Biochemist: The target is a putative toxin-antitoxin system toxin component of the PIN family, from a Gemmatimonadota bacterium.

Target sequence: MSTDRVPRLVLDTNLFVGWIFRPQAPAPARILRDWSAGRLRVCTSPAVLREVRATLGRLPATALRRDVIFELLENPDVTEVLEEVADSGWRCADPEDDKFLHLALAAEADALLTSDRALLAVHDFPVPVLKSGQWLRESRRRTE

Starting nanobody, numbered sequentially along its chain: EVQLVESGGGLVQAGGSLRLSCVASGITVRNSLLAWYRQPPGNERDWVATIFMRIIAYADSVKGRFTVSRDNAKNTLYLQMNSLEPEDTATYYCWDFFDAIWGQGTLVTVSS

Folding the sequences together gives this model.
Amino acid sequence: MSTDRVPRLVLDTNLFVGWIFRPQAPAPARILRDWSAGRLRVCTSPAVLREVRATLGRLPATALRRDVIFELLENPDVTEVLEEVADSGWRCADPEDDKFLHLALAAEADALLTSDRALLAVHDFPVPVLKSGQWLRESRRRTE
Amino acid sequence: EVQLVESGGGLVQAGGSLRLSCVASGITVRNSLLAWYRQPPGNERDWVATIFMRIIAYADSVKGRFTVSRDNAKNTLYLQMNSLEPEDTATYYCWDFFDAIWGQGTLVTVSS
């Protein structure tokens, strides 16, 4: 199947938290729009999904916005779940976030999107680690 | 450019029905997070219903009376309103959540 021509992204859990609290923030909203339309593919893993469920379940937020996130994560047309993700050997300052580095490599992701300083500070990582706004600016330049 | 155009509003007696339409362009309703809101005279906009993929949700005040749906071939969102009450009087708006775009609104007046 030729669906792997769209960009492949790994999303930090805090991108979803940010959207839930500020749903009109332009960068996260555009990521979710492109995701829902199939213009990008989100790659995740059981370990990341467990974190997303735990984190979003603790929020004093509307059930509807959480349901939108899970509707996307559970849609195999736009989301790929990698059941086996090897330890890549890469680490960041927060060990709880190492799984995003492992996943980004296993998925052959085009970028890992995060605002987390620990992940952004990992130097020489083979997959670009970017904020959502930076990704959007850079991807627009590539398509122009 | 994203555009949403509502229609189907009008004057109806209590107990009656109306169907509102929201024709979209620049987006595809099949994969969009869309909602109906309403603004009663002199009040804030109130959420009515949301549709996204398999998710459909309603405000408590309209459950059982209103049904949101879409026709992907016509790229149109619908709101079927039954058992209308005078408190349903409002301008009804279609909302595209991801693009932050409102339609122009369509007025529904429910007389006693």

Structural biologist: Every structure and binding outcome here is computed, not measured.

Biochemist: What happens with L33F and F98H in the binder?

Structural biologist: Predicted affinity decreases sharply from the starting design, our reference. There, L33 in CDR1 touches the target's W19 and V68, while F98 in CDR3 meets its W19, L32 and R33. The variant has no reliable pose. Polar histidine may suit this largely oily patch poorly, but the replacements cannot be judged separately.

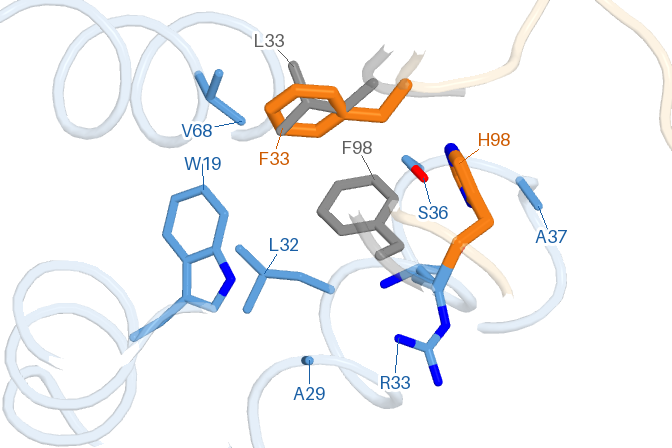
Binder replacements F98H and L33F near target W19, L32, R33 and V68, with old side chains gray, new ones orange and target residues blue. Each close-up shows one of several predicted models, with close polar atoms joined by dashes; the discussion ignores those that don't recur across predictions.

Biochemist: And L33T with I55A?

Structural biologist: That is a large predicted loss. I55 in CDR2 normally lies against D67, V68 and E71 on a target helix. Both replacements shorten side chains around target V68, plausibly leaving it poorly covered, though the model cannot place this binder confidently.

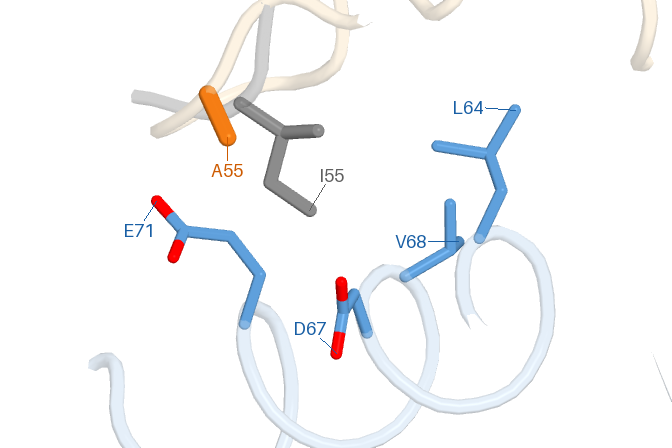
I55A, overlaid on the reference pose, near target D67, V68 and E71.

Biochemist: How does F52I with R54Y fare?

Structural biologist: It is predicted to bind far more weakly, with no dependable pose. In the reference's CDR2, F52 spans target S36, V68, E71 and L72, and R54 holds target E71 through a salt bridge and a backbone hydrogen bond. Isoleucine lacks the broad ring and tyrosine lacks the charge, so either could matter.

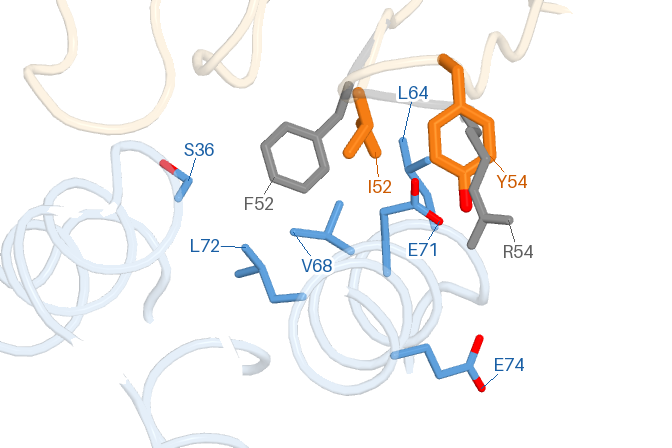
F52I and R54Y, overlaid on the reference pose, near target V68, E71 and L72.

Biochemist: What about F52Y with M53K?

Structural biologist: The calculation strongly disfavors it. Binder M53 ordinarily sits beside F52, against target S36, E71 and L72. No trustworthy pose emerges, but a hydroxyl and a charged amine may be costly to bury near that leucine.

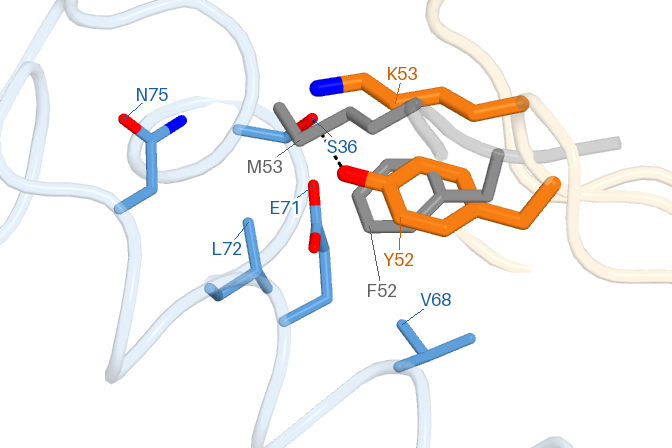
F52Y and M53K near target S36, V68, E71 and L72.

Biochemist: Suppose L33F comes with F98M.

Structural biologist: The design underperforms badly in silico, and its placement is uncertain. Methionine stays hydrophobic but lacks the flat face that F98 offers target W19, L32 and R33. Shape may matter there, although the bulkier residue at binder position 33 could also be responsible.

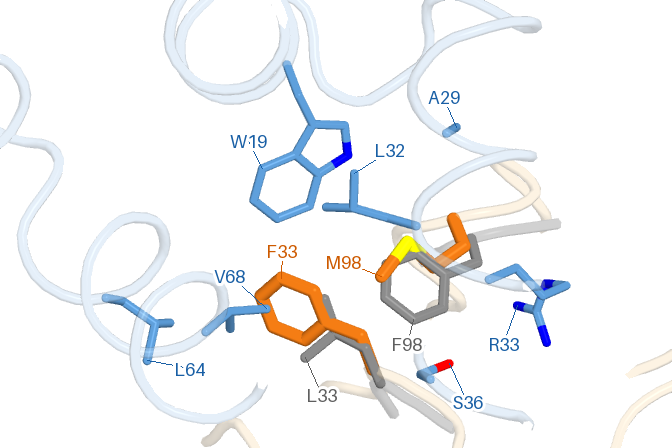
F98M and L33F near target W19, L32, R33 and V68.

Biochemist: What do I55V and F98I do?

Structural biologist: They bring a steep predicted loss. Binder V55 keeps target D67 and E71 but no longer reaches V68. Binder I98 touches target A29 and R33, giving up W19 and L32, and the neighboring D99 stops packing against target R33. I infer that these smaller side chains cover the hydrophobic surface less well.

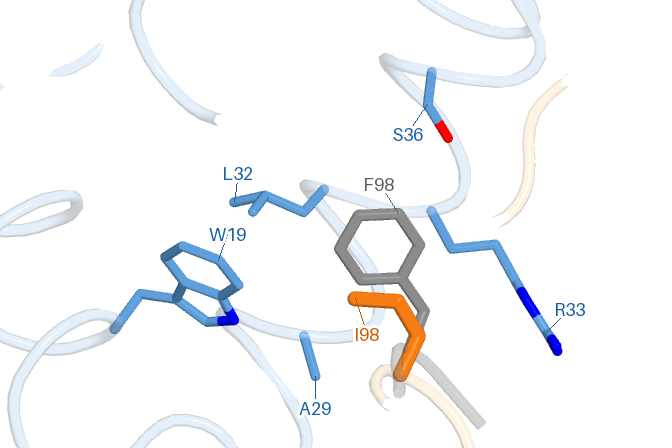
F98I near target W19, A29, L32 and R33.

Biochemist: And N31Q with M53K?

Structural biologist: Predicted affinity decreases greatly. N31 in CDR1 rests against target S36 and A37, with a backbone hydrogen bond to S36. The variant's pose is unresolved. Glutamine may be too long, or lysine may replace methionine poorly beside target L72; neither appears alone.

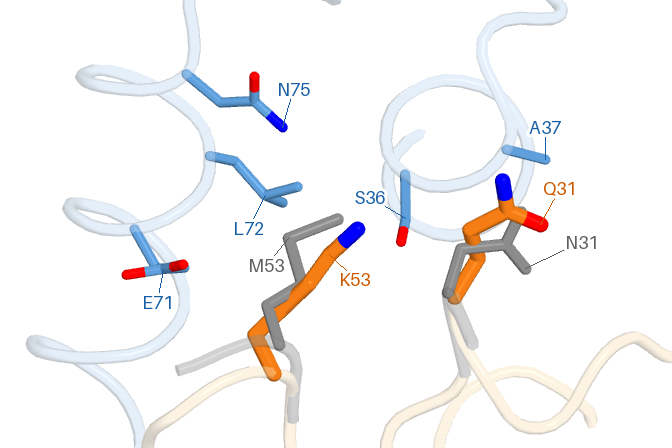
N31Q and M53K near target S36, A37, E71 and L72.

Biochemist: How about N31T with F97M?

Structural biologist: This design is predicted to bind more tightly, and it becomes the reference. Binder T31 retains the backbone hydrogen bond to target S36 and the contacts with S36 and A37. In CDR3, M97 meets target W19 and P23, as phenylalanine did. Compact threonine may fit better, but the unchanged contacts neither explain the gain nor assign it to one replacement.

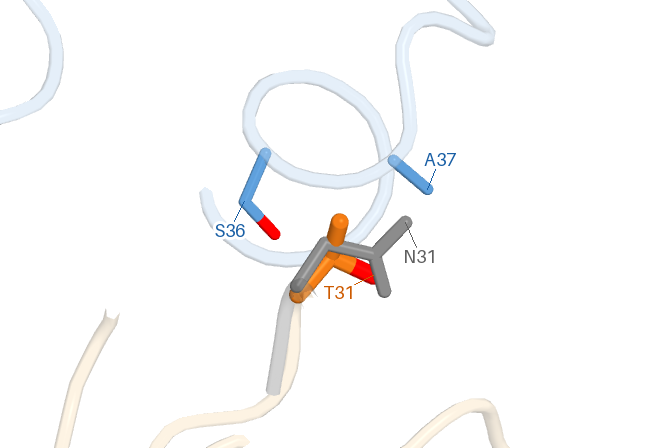
N31T beside target S36 and A37.

Biochemist: With those carried forward, what do T50R and F98Y give?

Structural biologist: A large predicted loss, without a credible pose. T50 in CDR2 normally touches target L64, an unpromising partner for a long, charged arginine. Tyrosine keeps the ring at binder position 98 but adds a hydroxyl that may not fit near target W19 and L32.

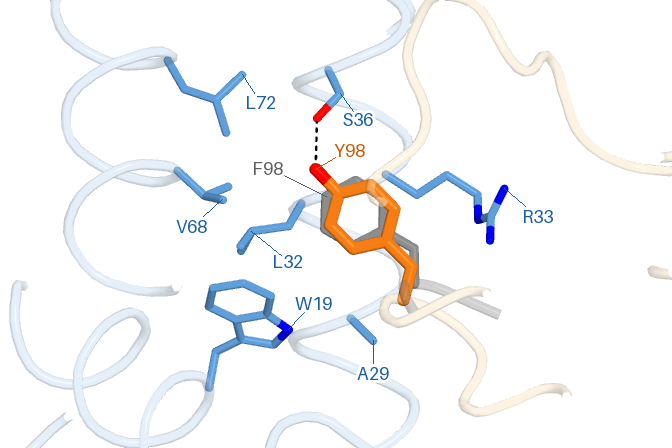
F98Y near target W19, L32 and R33.

Biochemist: And L33F with D99R?

Structural biologist: The design is predicted to bind more weakly than the reference. Binder F33 still touches target W19 and V68, so phenylalanine can be accommodated. In CDR3, D99 formed a salt bridge with target R33; R99 keeps contact but puts positive charge near the target's R33 and R39. Repulsion is a plausible cause, though binder M97 also loses target W19, and L33F may contribute.

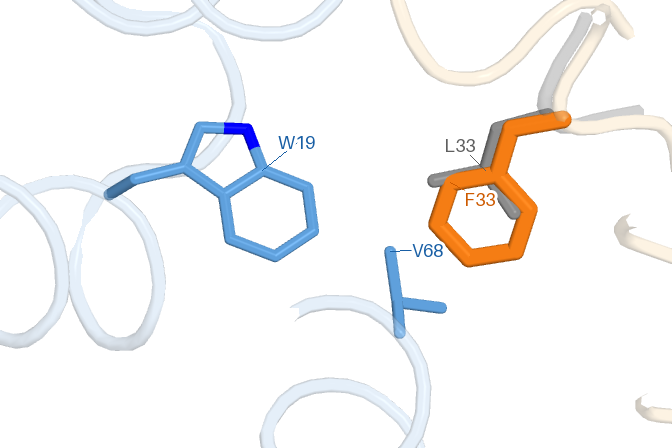
L33F beside target W19 and V68.

Biochemist: What comes of F52G with R54K?

Structural biologist: It is heavily disfavored by the calculation, which settles on no convincing pose. Lysine could in principle still pair with target E71, albeit with a different geometry. Glycine removes the whole ring that covered target V68 and L72, which I suspect is the greater disruption.

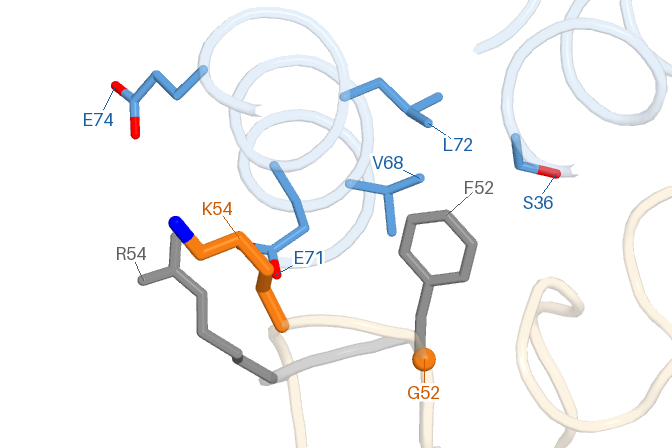
R54K and F52G, overlaid on the reference pose, near target V68, E71 and L72.

Biochemist: How does L33F do alongside I55N?

Structural biologist: It underperforms by a wide margin in silico, with no reliable placement. Asparagine puts a polar amide where isoleucine met target V68. Since L33F retains a pose when paired with D99R, I55N or this particular combination may be the difficulty.

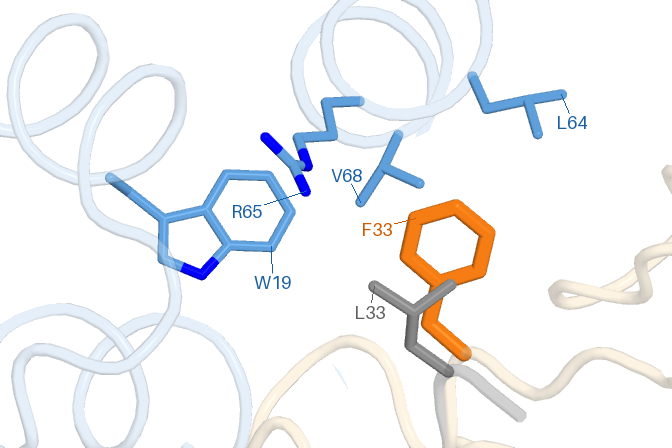
L33F near target W19, L64 and V68.

Biochemist: What about L33R with D99E?

Structural biologist: Predicted affinity decreases markedly, and the pose is indeterminate. Arginine brings charge to the site where leucine met the hydrophobic W19 and V68 of the target. Glutamate preserves the charge that pairs with target R33, though its extra length could spoil the geometry.

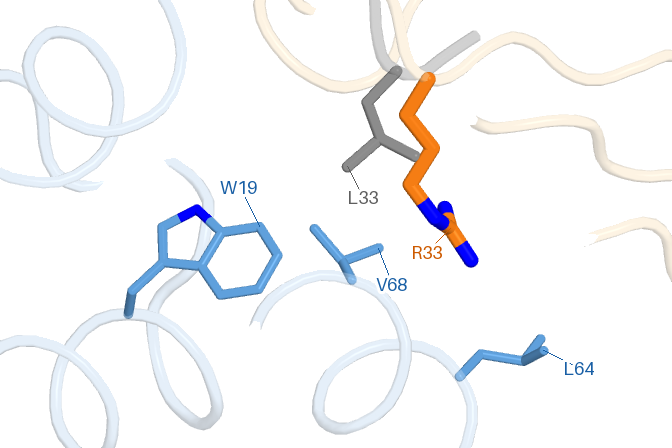
L33R near target W19, L64 and V68.

Biochemist: And L33W with F52L?

Structural biologist: The pair is predicted to bind much more weakly. Both original side chains touch target V68. Enlarging one and shrinking the other preserves hydrophobicity but presumably not the fit; without a secure pose, that remains an inference.

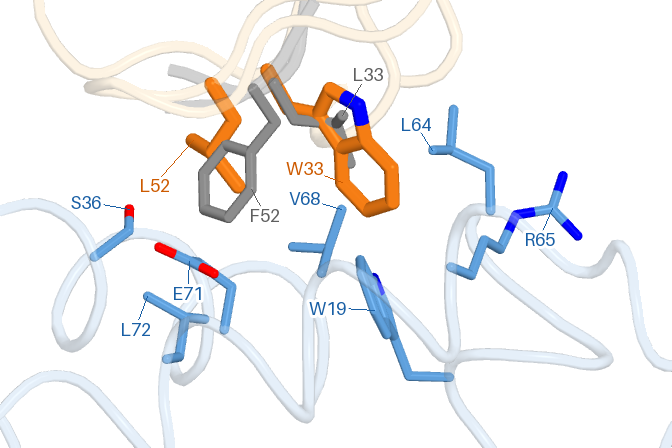
L33W and F52L near target W19, V68, E71 and L72.

Biochemist: What is the result of S32A with M97Q?

Structural biologist: It outperforms the reference in silico and replaces it. Binder position 32, in CDR1, has no persistent target contact as serine or alanine. Binder Q97 only grazes target W19 and P23, where methionine lay against them. The contacts do not explain this gain. Alanine might influence the loop's shape, or glutamine might suit a more exposed position.

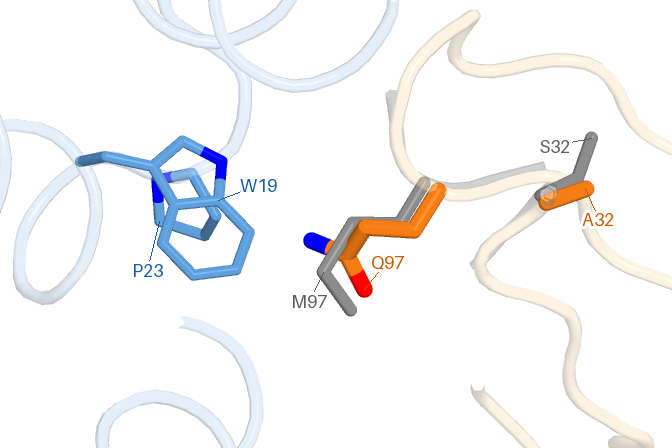
M97Q and S32A, with target W19 and P23.

Biochemist: Which design is best overall?

Structural biologist: That one. It carries N31T, S32A and F97Q relative to the start, is predicted to bind more tightly, and has a confidently modelled interface.

Final sequence: EVQLVESGGGLVQAGGSLRLSCVASGITVRTALLAWYRQPPGNERDWVATIFMRIIAYADSVKGRFTVSRDNAKNTLYLQMNSLEPEDTATYYCWDQFDAIWGQGTLVTVSS

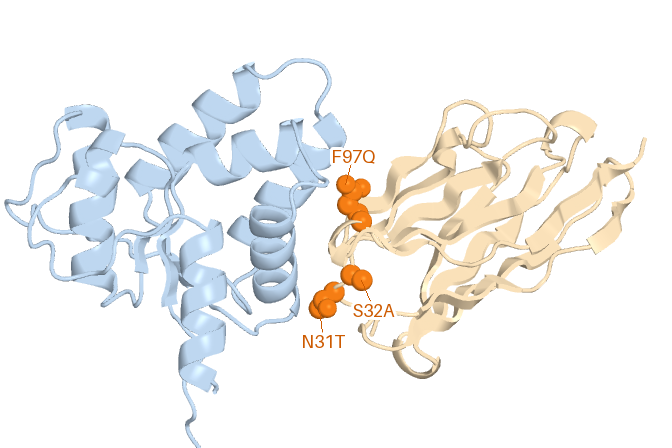
The final complex, with the target pale blue, the binder pale orange and side chains that differ from the start as orange spheres.

Biochemist: So what does this target want from a binder?

Structural biologist: The predictions favor a closely fitted hydrophobic center: binder L33 and F98 around target W19, and binder F52, M53 and I55 along the helix bearing target V68, E71 and L72. They favor complementary charges beside it, with binder R54 facing target E71 and binder D99 facing target R33. Binder T50 and W95 add contacts with target L64 and Q24, although W95 is never varied.

The predicted gains come from replacements at the margins: compact threonine at binder position 31, still hydrogen-bonded through the backbone to target S36, alanine at 32, and methionine or glutamine at 97, which apparently needs no aromatic ring.

The calculations argue against resizing the central side chains, adding polarity among them, or placing positive charge opposite target R33. Because every design pairs its replacements, these preferences are inferred from combinations rather than established residue by residue.